Redesigning a minibinder against a Paenibacillus MarR family regulator

The target, a MarR family winged helix-turn-helix transcriptional regulator from Paenibacillus: MKLSLTFNPQQLIQRYMSAQSTVMKQLFQQLDQSTPNMMTPEQFQTICIIYDHGTCTPTCLADTLMVGKSSVTAIVSRLAGRGLVERTRDDSDRRQVYLSLTETGQETYQQMSAKVQAIVSSYLTYFQEEEIESFISKFERLAKLMVEGSDTR

The starting minibinder, 94 residues long: DDDDDDDELTRRDAAAILAFMLQGTLRFLALVATGDPDSALTALSKDMQFTQLVEKALKDPKQRRKLIRVIRRRFRSGDFDFDRVLRDLRRIVR

The two are predicted to dock like this:
Amino acid sequence: MKLSLTFNPQQLIQRYMSAQSTVMKQLFQQLDQSTPNMMTPEQFQTICIIYDHGTCTPTCLADTLMVGKSSVTAIVSRLAGRGLVERTRDDSDRRQVYLSLTETGQETYQQMSAKVQAIVSSYLTYFQEEEIESFISKFERLAKLMVEGSDTR
Amino acid sequence: DDDDDDDELTRRDAAAILAFMLQGTLRFLALVATGDPDSALTALSKDMQFTQLVEKALKDPKQRRKLIRVIRRRFRSGDFDFDRVLRDLRRIVR
Repeated sequence: MKLSLTFNPQQLIQRYMSAQSTVMKQLFQQLDQSTPNMMTPEQFQTICIIYDHGTCTPTCLADTLMVGKSSVTAIVSRLAGRGLVERTRDDSDRRQVYLSLTETGQETYQQMSAKVQAIVSSYLTYFQEEEIESFISKFERLAKLMVEGSDTR
Repeated sequence: DDDDDDDELTRRDAAAILAFMLQGTLRFLALVATGDPDSALTALSKDMQFTQLVEKALKDPKQRRKLIRVIRRRFRSGDFDFDRVLRDLRRIVR
């Protein structure tokens, strides 16, 4: 009788997503504890998206967040009211609005990034170096196998 | 009445999806480790976007088919760039 793997790769995807959801929930909770200004997950992600693009349209933001345009308007209005995001009209098409981070919004992003780094770094110390290296080695082996497969074509 | 095998997530498809998810996580951790917090935070945001797209796609057979096609195309071409896969998914999964 053959022995097979006891878990389904599809179930492994669900386990991964559940763990990531827990990590993100805990990150937001710990970020909230260390900052006086509460930030929702959507507001956090909005700042990150705008930072990554430099400028972003409301449509781009709606598509990336996978929310409706009314939700984007509400999120942007709250962030603009906090002085974190600004709107700029296109000189050639007044209906087109561009979103960018203010100086305060840039500083907020950098404060968030530093805190996320500190939090994650502190939890990584609970893992043995061998555990981390084993994880990386397995991923490196996967990458090598993928490159070798593609080189035959 | 379309008996479409593309609706089913094969073990290989699931492993490929997981490989891309792990690539995003490893990039985030590497950026944390090298002391590039601003890039690390952007990478984390992209991890969140990728997971949200995968979760949405797995719940709906039509979107699941689109996810599988994107993953298989990138795997077949040998292009394992996380950012390009994420961009493809954002365009196709709705």

The site is mostly helical and largely hydrophobic. The binder's first helix lies along target Pro9, Ile13, Tyr16 and Met17 and reaches Val120, Phe135 and Phe139. Its second helix meets target Met24, Phe44, Cys48 and the stretch from Tyr109 to Gln117. All structures here are models, and every binding outcome is predicted from them rather than measured. Each round alters the baseline, the best design so far, and every change named is in the binder.

1. Val32→Thr with Gln49→Asn leaves computed binding about level, and the baseline stands. Threonine, similar in shape to valine, keeps the packing on target Gln117 and Val120 and the backbone hydrogen bond to Gln117. Asn49 trades packing on target Thr64 for a hydrogen bond to its backbone.

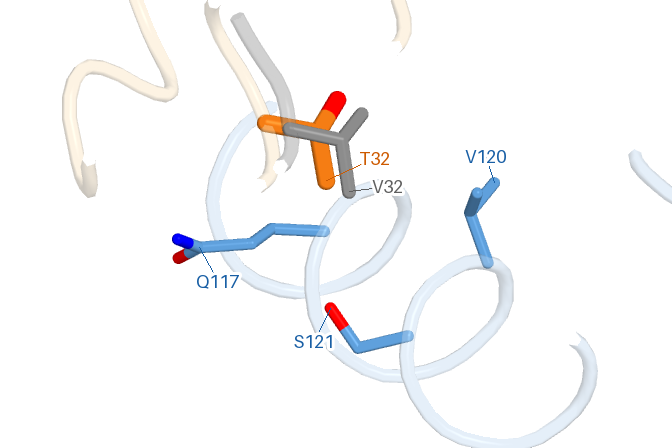
Val32→Thr beside target Gln117, Val120 and Ser121, with the old side chain gray, the new one orange and target residues blue. Only one of the repeated predictions is pictured each time, with dashes for its possible hydrogen bonds; some don't hold up in repeat predictions, and the text doesn't count them.

2. Val54→Ile and Phe75→Tyr make no real difference to computed binding, so neither is kept. Position 54 only grazes target Met17 with either side chain. Tyr75 loses the phenylalanine's hold on target Met146, which suggests that this contact contributes little here.

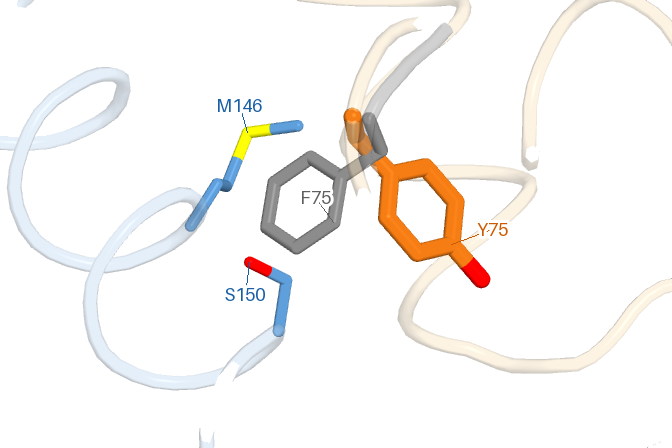
Phe75→Tyr near target Met146 and Ser150.

3. With Leu29→Pro and Phe80→Leu, computed binding goes down sharply, and both are discarded. Leu29 only brushes target Val120 and Leu124, and neither new residue holds a steady contact, so the contacts hardly explain the drop. Proline lacks the amide hydrogen a helix needs and may distort the first helix, though losing Phe80 could also disturb the binder's fold.

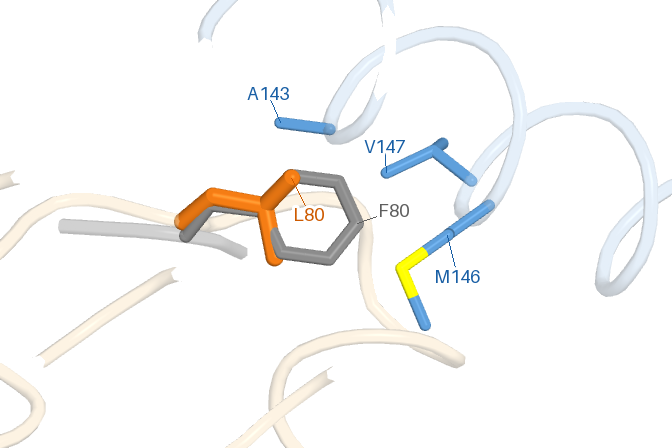
Phe80→Leu, shown with target Ala143, Met146 and Val147.

4. Leu41→His and Phe75→Leu send computed binding far down and are rejected. Leu41 sits among target Phe44, Cys48, Tyr109, Met112, Ser113 and Val116, a mostly nonpolar pocket where a rigid, polar ring plausibly fits badly. The variant has no reliable placement on the target, so this remains an inference.

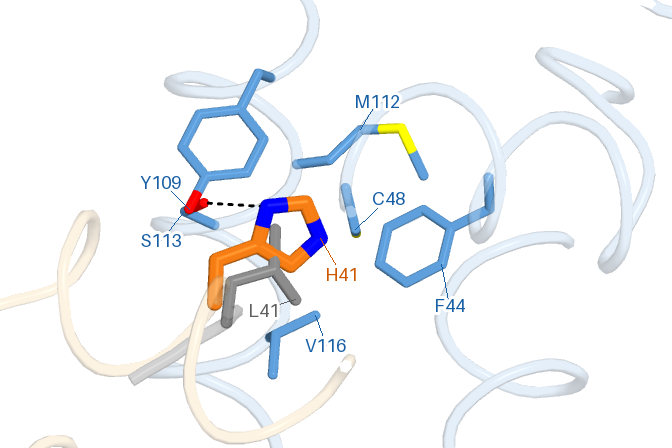
Leu41→His among target Phe44, Cys48, Tyr109, Met112, Ser113 and Val116.

5. Leu44→Met with Phe75→Leu holds computed binding roughly steady, and the baseline stays. The longer, flexible methionine keeps target Met24 and adds Leu27 and Phe44, while Leu75 only skims target Met146 and Ser150. Since Leu75 is tolerated here, His41 becomes the likelier cause of the previous drop.

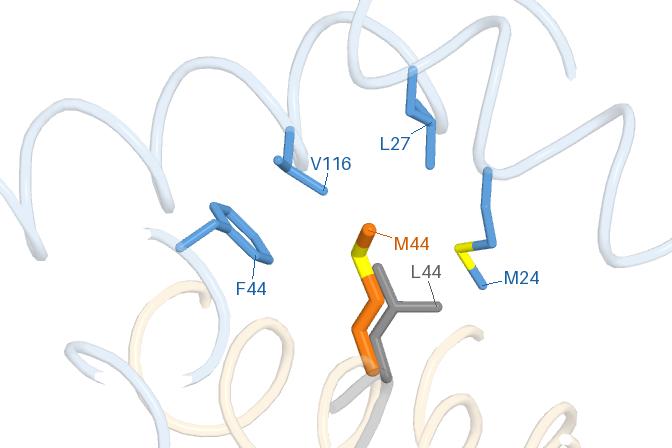
Leu44→Met with target Met24, Leu27, Phe44 and Val116.

6. Computed binding drops steeply with Asp38→Met and Ser45→Met, which are set aside. In the baseline, Asp38 hydrogen-bonds to target Ser113 and Tyr109, and the small Ser45 lies against target Cys48. No dependable complex emerges, but methionine could cost polar bonding at the first position, crowd the second, or both.

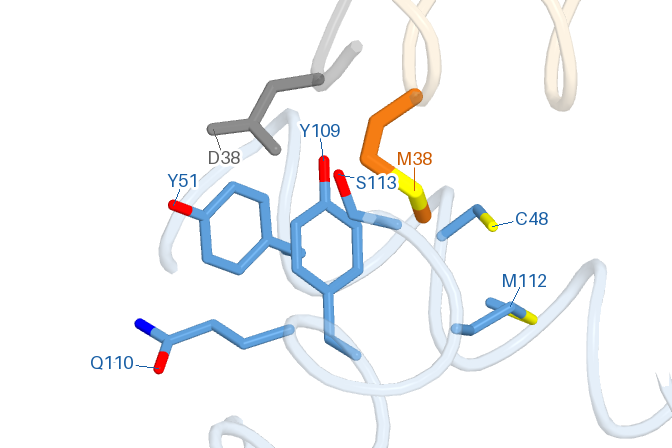
Asp38→Met near target Tyr51, Tyr109, Gln110 and Ser113.

7. Ile17→Phe and Lys46→His also take computed binding far down, and neither goes forward. Ile17 rests on target Ile13, where a ring may be too bulky. Lys46 forms a salt bridge with target Asp52 that a shorter, mostly neutral histidine is unlikely to maintain. The model cannot place this variant with confidence, and either change could be responsible.

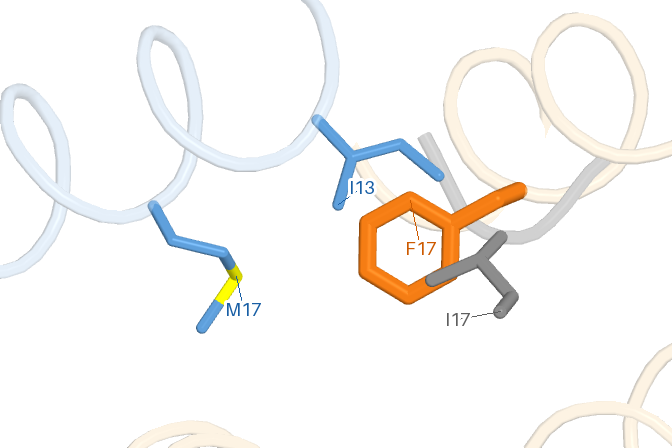
Ile17→Phe beside target Ile13 and Met17.

8. Leu9→Ile and Asp36→Asn leave computed binding essentially unchanged and are not adopted. Both are conservative changes in loops. Ile9 lies on target Gln10 as leucine does, and position 36 only grazes target Gln117, with or without its charge.

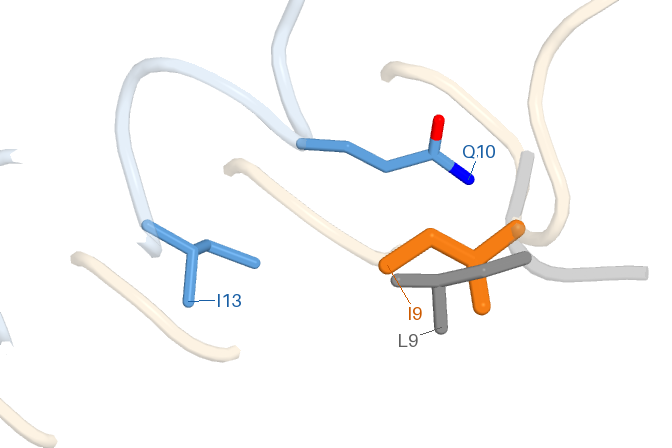
Leu9→Ile next to target Gln10 and Ile13.

9. With Ala15→Leu and Leu41→Ala, computed binding goes up, and this becomes the baseline. Leu15 reaches target Phe7, where alanine has no steady partner. Ala41 gives up target Cys48, Met112 and Val116 but keeps Phe44, Tyr109 and Ser113, and backbone hydrogen bonds to Ser113 appear from binder positions 37, 38 and 41. A smaller side chain may let the second helix settle closer, although its effect cannot be separated from that of Leu15.

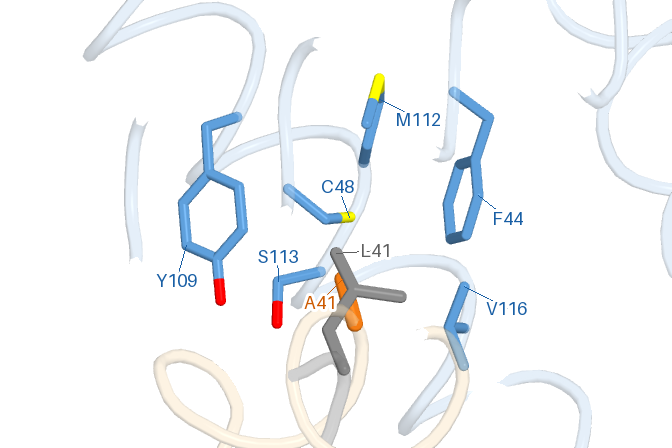
Leu41→Ala among target Phe44, Cys48, Tyr109, Met112, Ser113 and Val116.

10. Ala41→Thr and Leu44→Ile bring computed binding down, so the baseline is retained. Thr41 still hydrogen-bonds to target Ser113, but binder Pro37 loses its backbone bond there, and Leu15 leaves target Phe7. Ile44 keeps target Met24 and Phe44 while losing Leu27 and Val116, which leucine reaches in this baseline. Both new residues branch close to the backbone, which may suit this closely packed helix poorly.

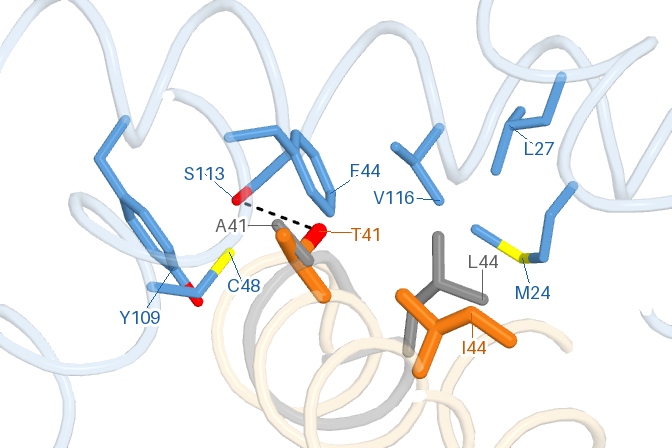
Ala41→Thr and Leu44→Ile with target Met24, Leu27, Phe44, Tyr109, Ser113 and Val116.

11. Ile17→Val, Ala19→Thr, Met21→Gln and Leu44→Met together lower computed binding, and none is kept. Val17 still touches target Ile13, and Thr19 meets target Phe139 instead of Met146. Gln21 stays on target Tyr16 but loses Met17, while Met44 adds target Phe28. Given round 5, the cost more likely lies in the first helix, perhaps in placing polar groups against a greasy surface.

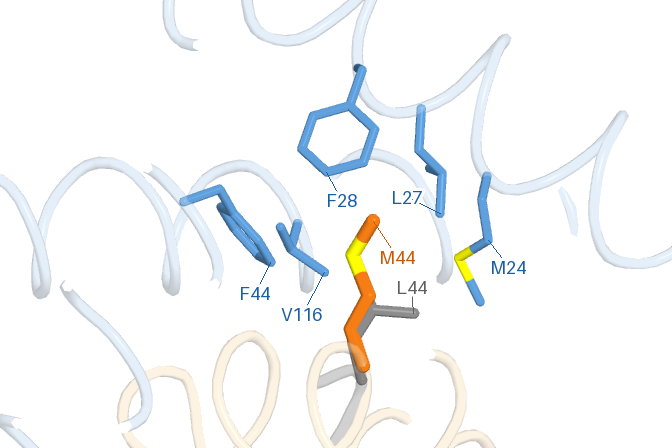
Leu44→Met with target Met24, Leu27, Phe28, Phe44 and Val116.

12. Leu18→Ile with Leu44→Arg makes computed binding plunge, and the pair is dropped. Leu18 lies on target Leu12 and Tyr16, and Leu44 is surrounded by target Met24, Leu27, Phe44 and Val116. Burying arginine's charge there is the more obvious liability, but there is no trustworthy model of the complex, and Ile18 may contribute.

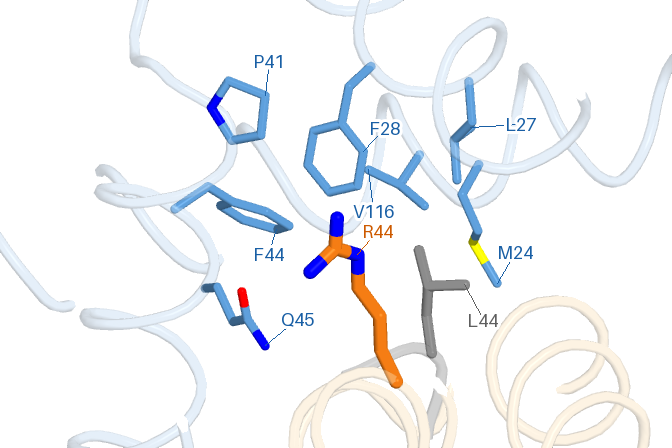
Leu44→Arg among target Met24, Leu27, Phe28, Phe44, Gln45 and Val116.

13. Val32→Ala and Asp47→Trp raise computed binding, and both enter the baseline. Asp47's hydrogen bond to target Gln20 gives way to a broad indole ring lying across target Gln20, Val23 and Met24, which plausibly buries more nonpolar surface. Ala32 retains target Val120 and the backbone bond to Gln117 but sheds its packing on Gln117 and Ser121. Nearby, binder Gly35 gains a backbone bond to target Gln117.

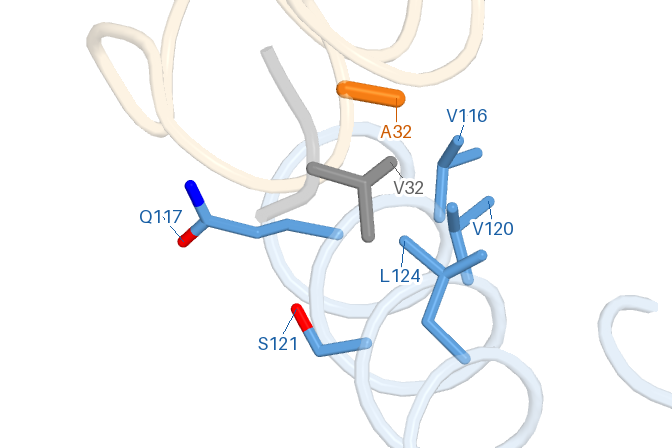
Val32→Ala beside target Val116, Gln117, Val120, Ser121 and Leu124.

14. Computed binding barely moves with Ala14→Leu and Ala32→Ile, and the baseline holds. Leu14 extends from target Pro9 to Gln10 and Ile13. Ile32 makes the same contacts as alanine, though binder Gly35 loses its bond to target Gln117. Position 32 seems permissive, which hints that Trp47 matters more in the previous gain.

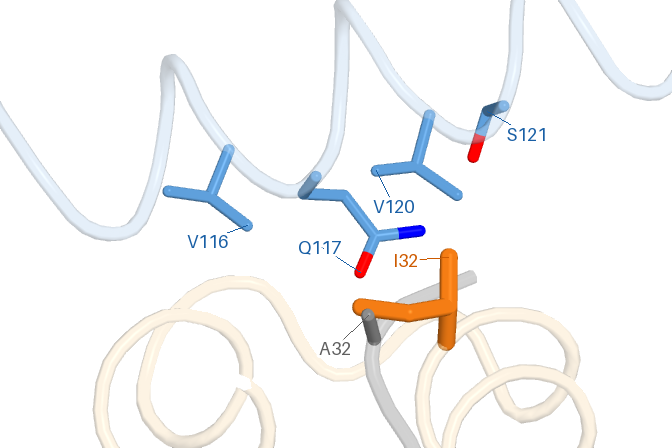
Ala32→Ile near target Val116, Gln117, Val120 and Ser121.

15. Leu44→Met and Lys56→Arg give about the same computed binding and are not carried forward. Met44 adds target Leu27 to Phe28, Phe44 and Val116, while binder Trp47 slips off target Val23. Arg56 lies on target Met66 just as lysine does.

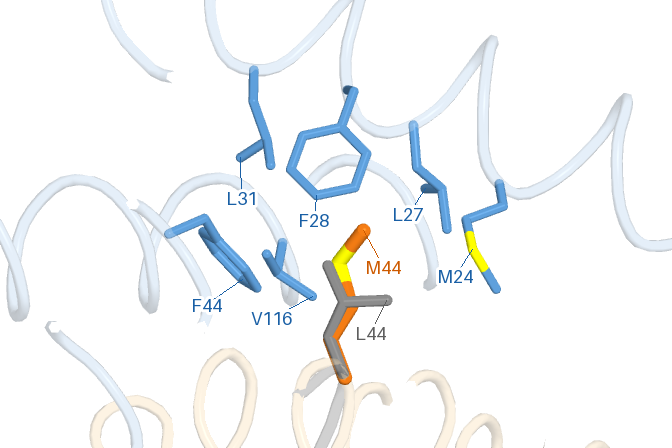
Leu44→Met with target Met24, Leu27, Phe28, Leu31, Phe44 and Val116.

16. With Met21→Leu, Asp38→Glu, Leu44→Met and Glu55→Arg, computed binding goes up, and all are kept. Leu21 preserves the contacts with target Tyr16 and Met17, Glu38 the backbone bonds to target Tyr109 and Ser113, and Arg55 the packing on target Met17. Met44 adds target Met24 and Leu27, and binder Trp47 gains a hydrogen bond to target Tyr16. Methionine at 44 brings no gain in earlier combinations, so the credit belongs to the set as a whole.

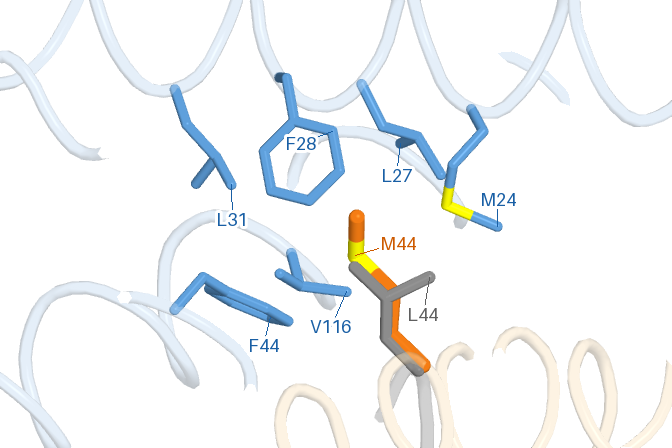
Leu44→Met against target Met24, Leu27, Phe28, Leu31, Phe44 and Val116.

The best design overall is the one from round 16: DDDDDDDELTRRDALAILAFLLQGTLRFLALAATGDPESAATAMSKWMQFTQLVRKALKDPKQRRKLIRVIRRRFRSGDFDFDRVLRDLRRIVR

It carries Ala15→Leu, Met21→Leu, Val32→Ala, Asp38→Glu, Leu41→Ala, Leu44→Met, Asp47→Trp and Glu55→Arg. Its computed binding is far above that of the starting design, and its interface is modeled with confidence, although Leu15 no longer shows the contact with target Phe7.

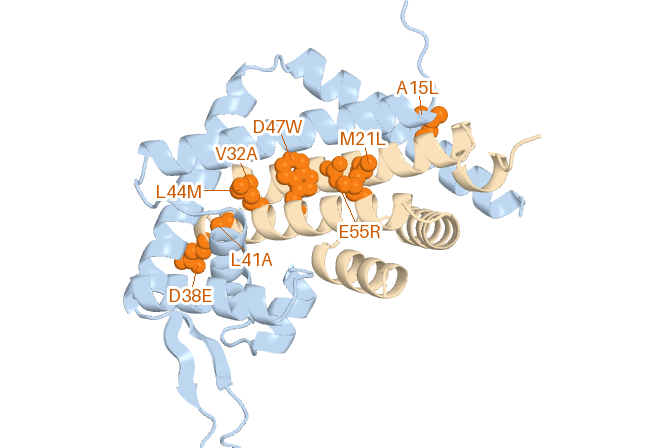
The whole final complex, with the target pale blue, the binder pale orange and the side chains that differ from the start as orange spheres.

For this target, the predictions favor two helices with largely nonpolar faces. On the binder's first helix, that means aliphatic residues at 17, 18 and 21 against target Leu12, Ile13, Tyr16 and Met17, and leucines at 22 and 26 against target Phe135 and Phe139. On the second, they favor alanine at 41 beside target Ser113, leucine or methionine at 44 in the pocket around target Phe44, and tryptophan at 47 over target Gln20, Val23 and Met24. The better-scoring designs also keep an acidic residue at 38, serine at 45, and Lys46 paired with target Asp52. Binder positions 9, 14, 32, 36 and 75 appear more forgiving.

The predictions argue most against proline within the first helix, histidine at 41 and a charge at 44. They also suggest caution with β-branched residues at 41 and 44, added bulk at 17 or 45, and polar residues at 19 or 21. Because the changes always come in combination, each of these preferences is an inference.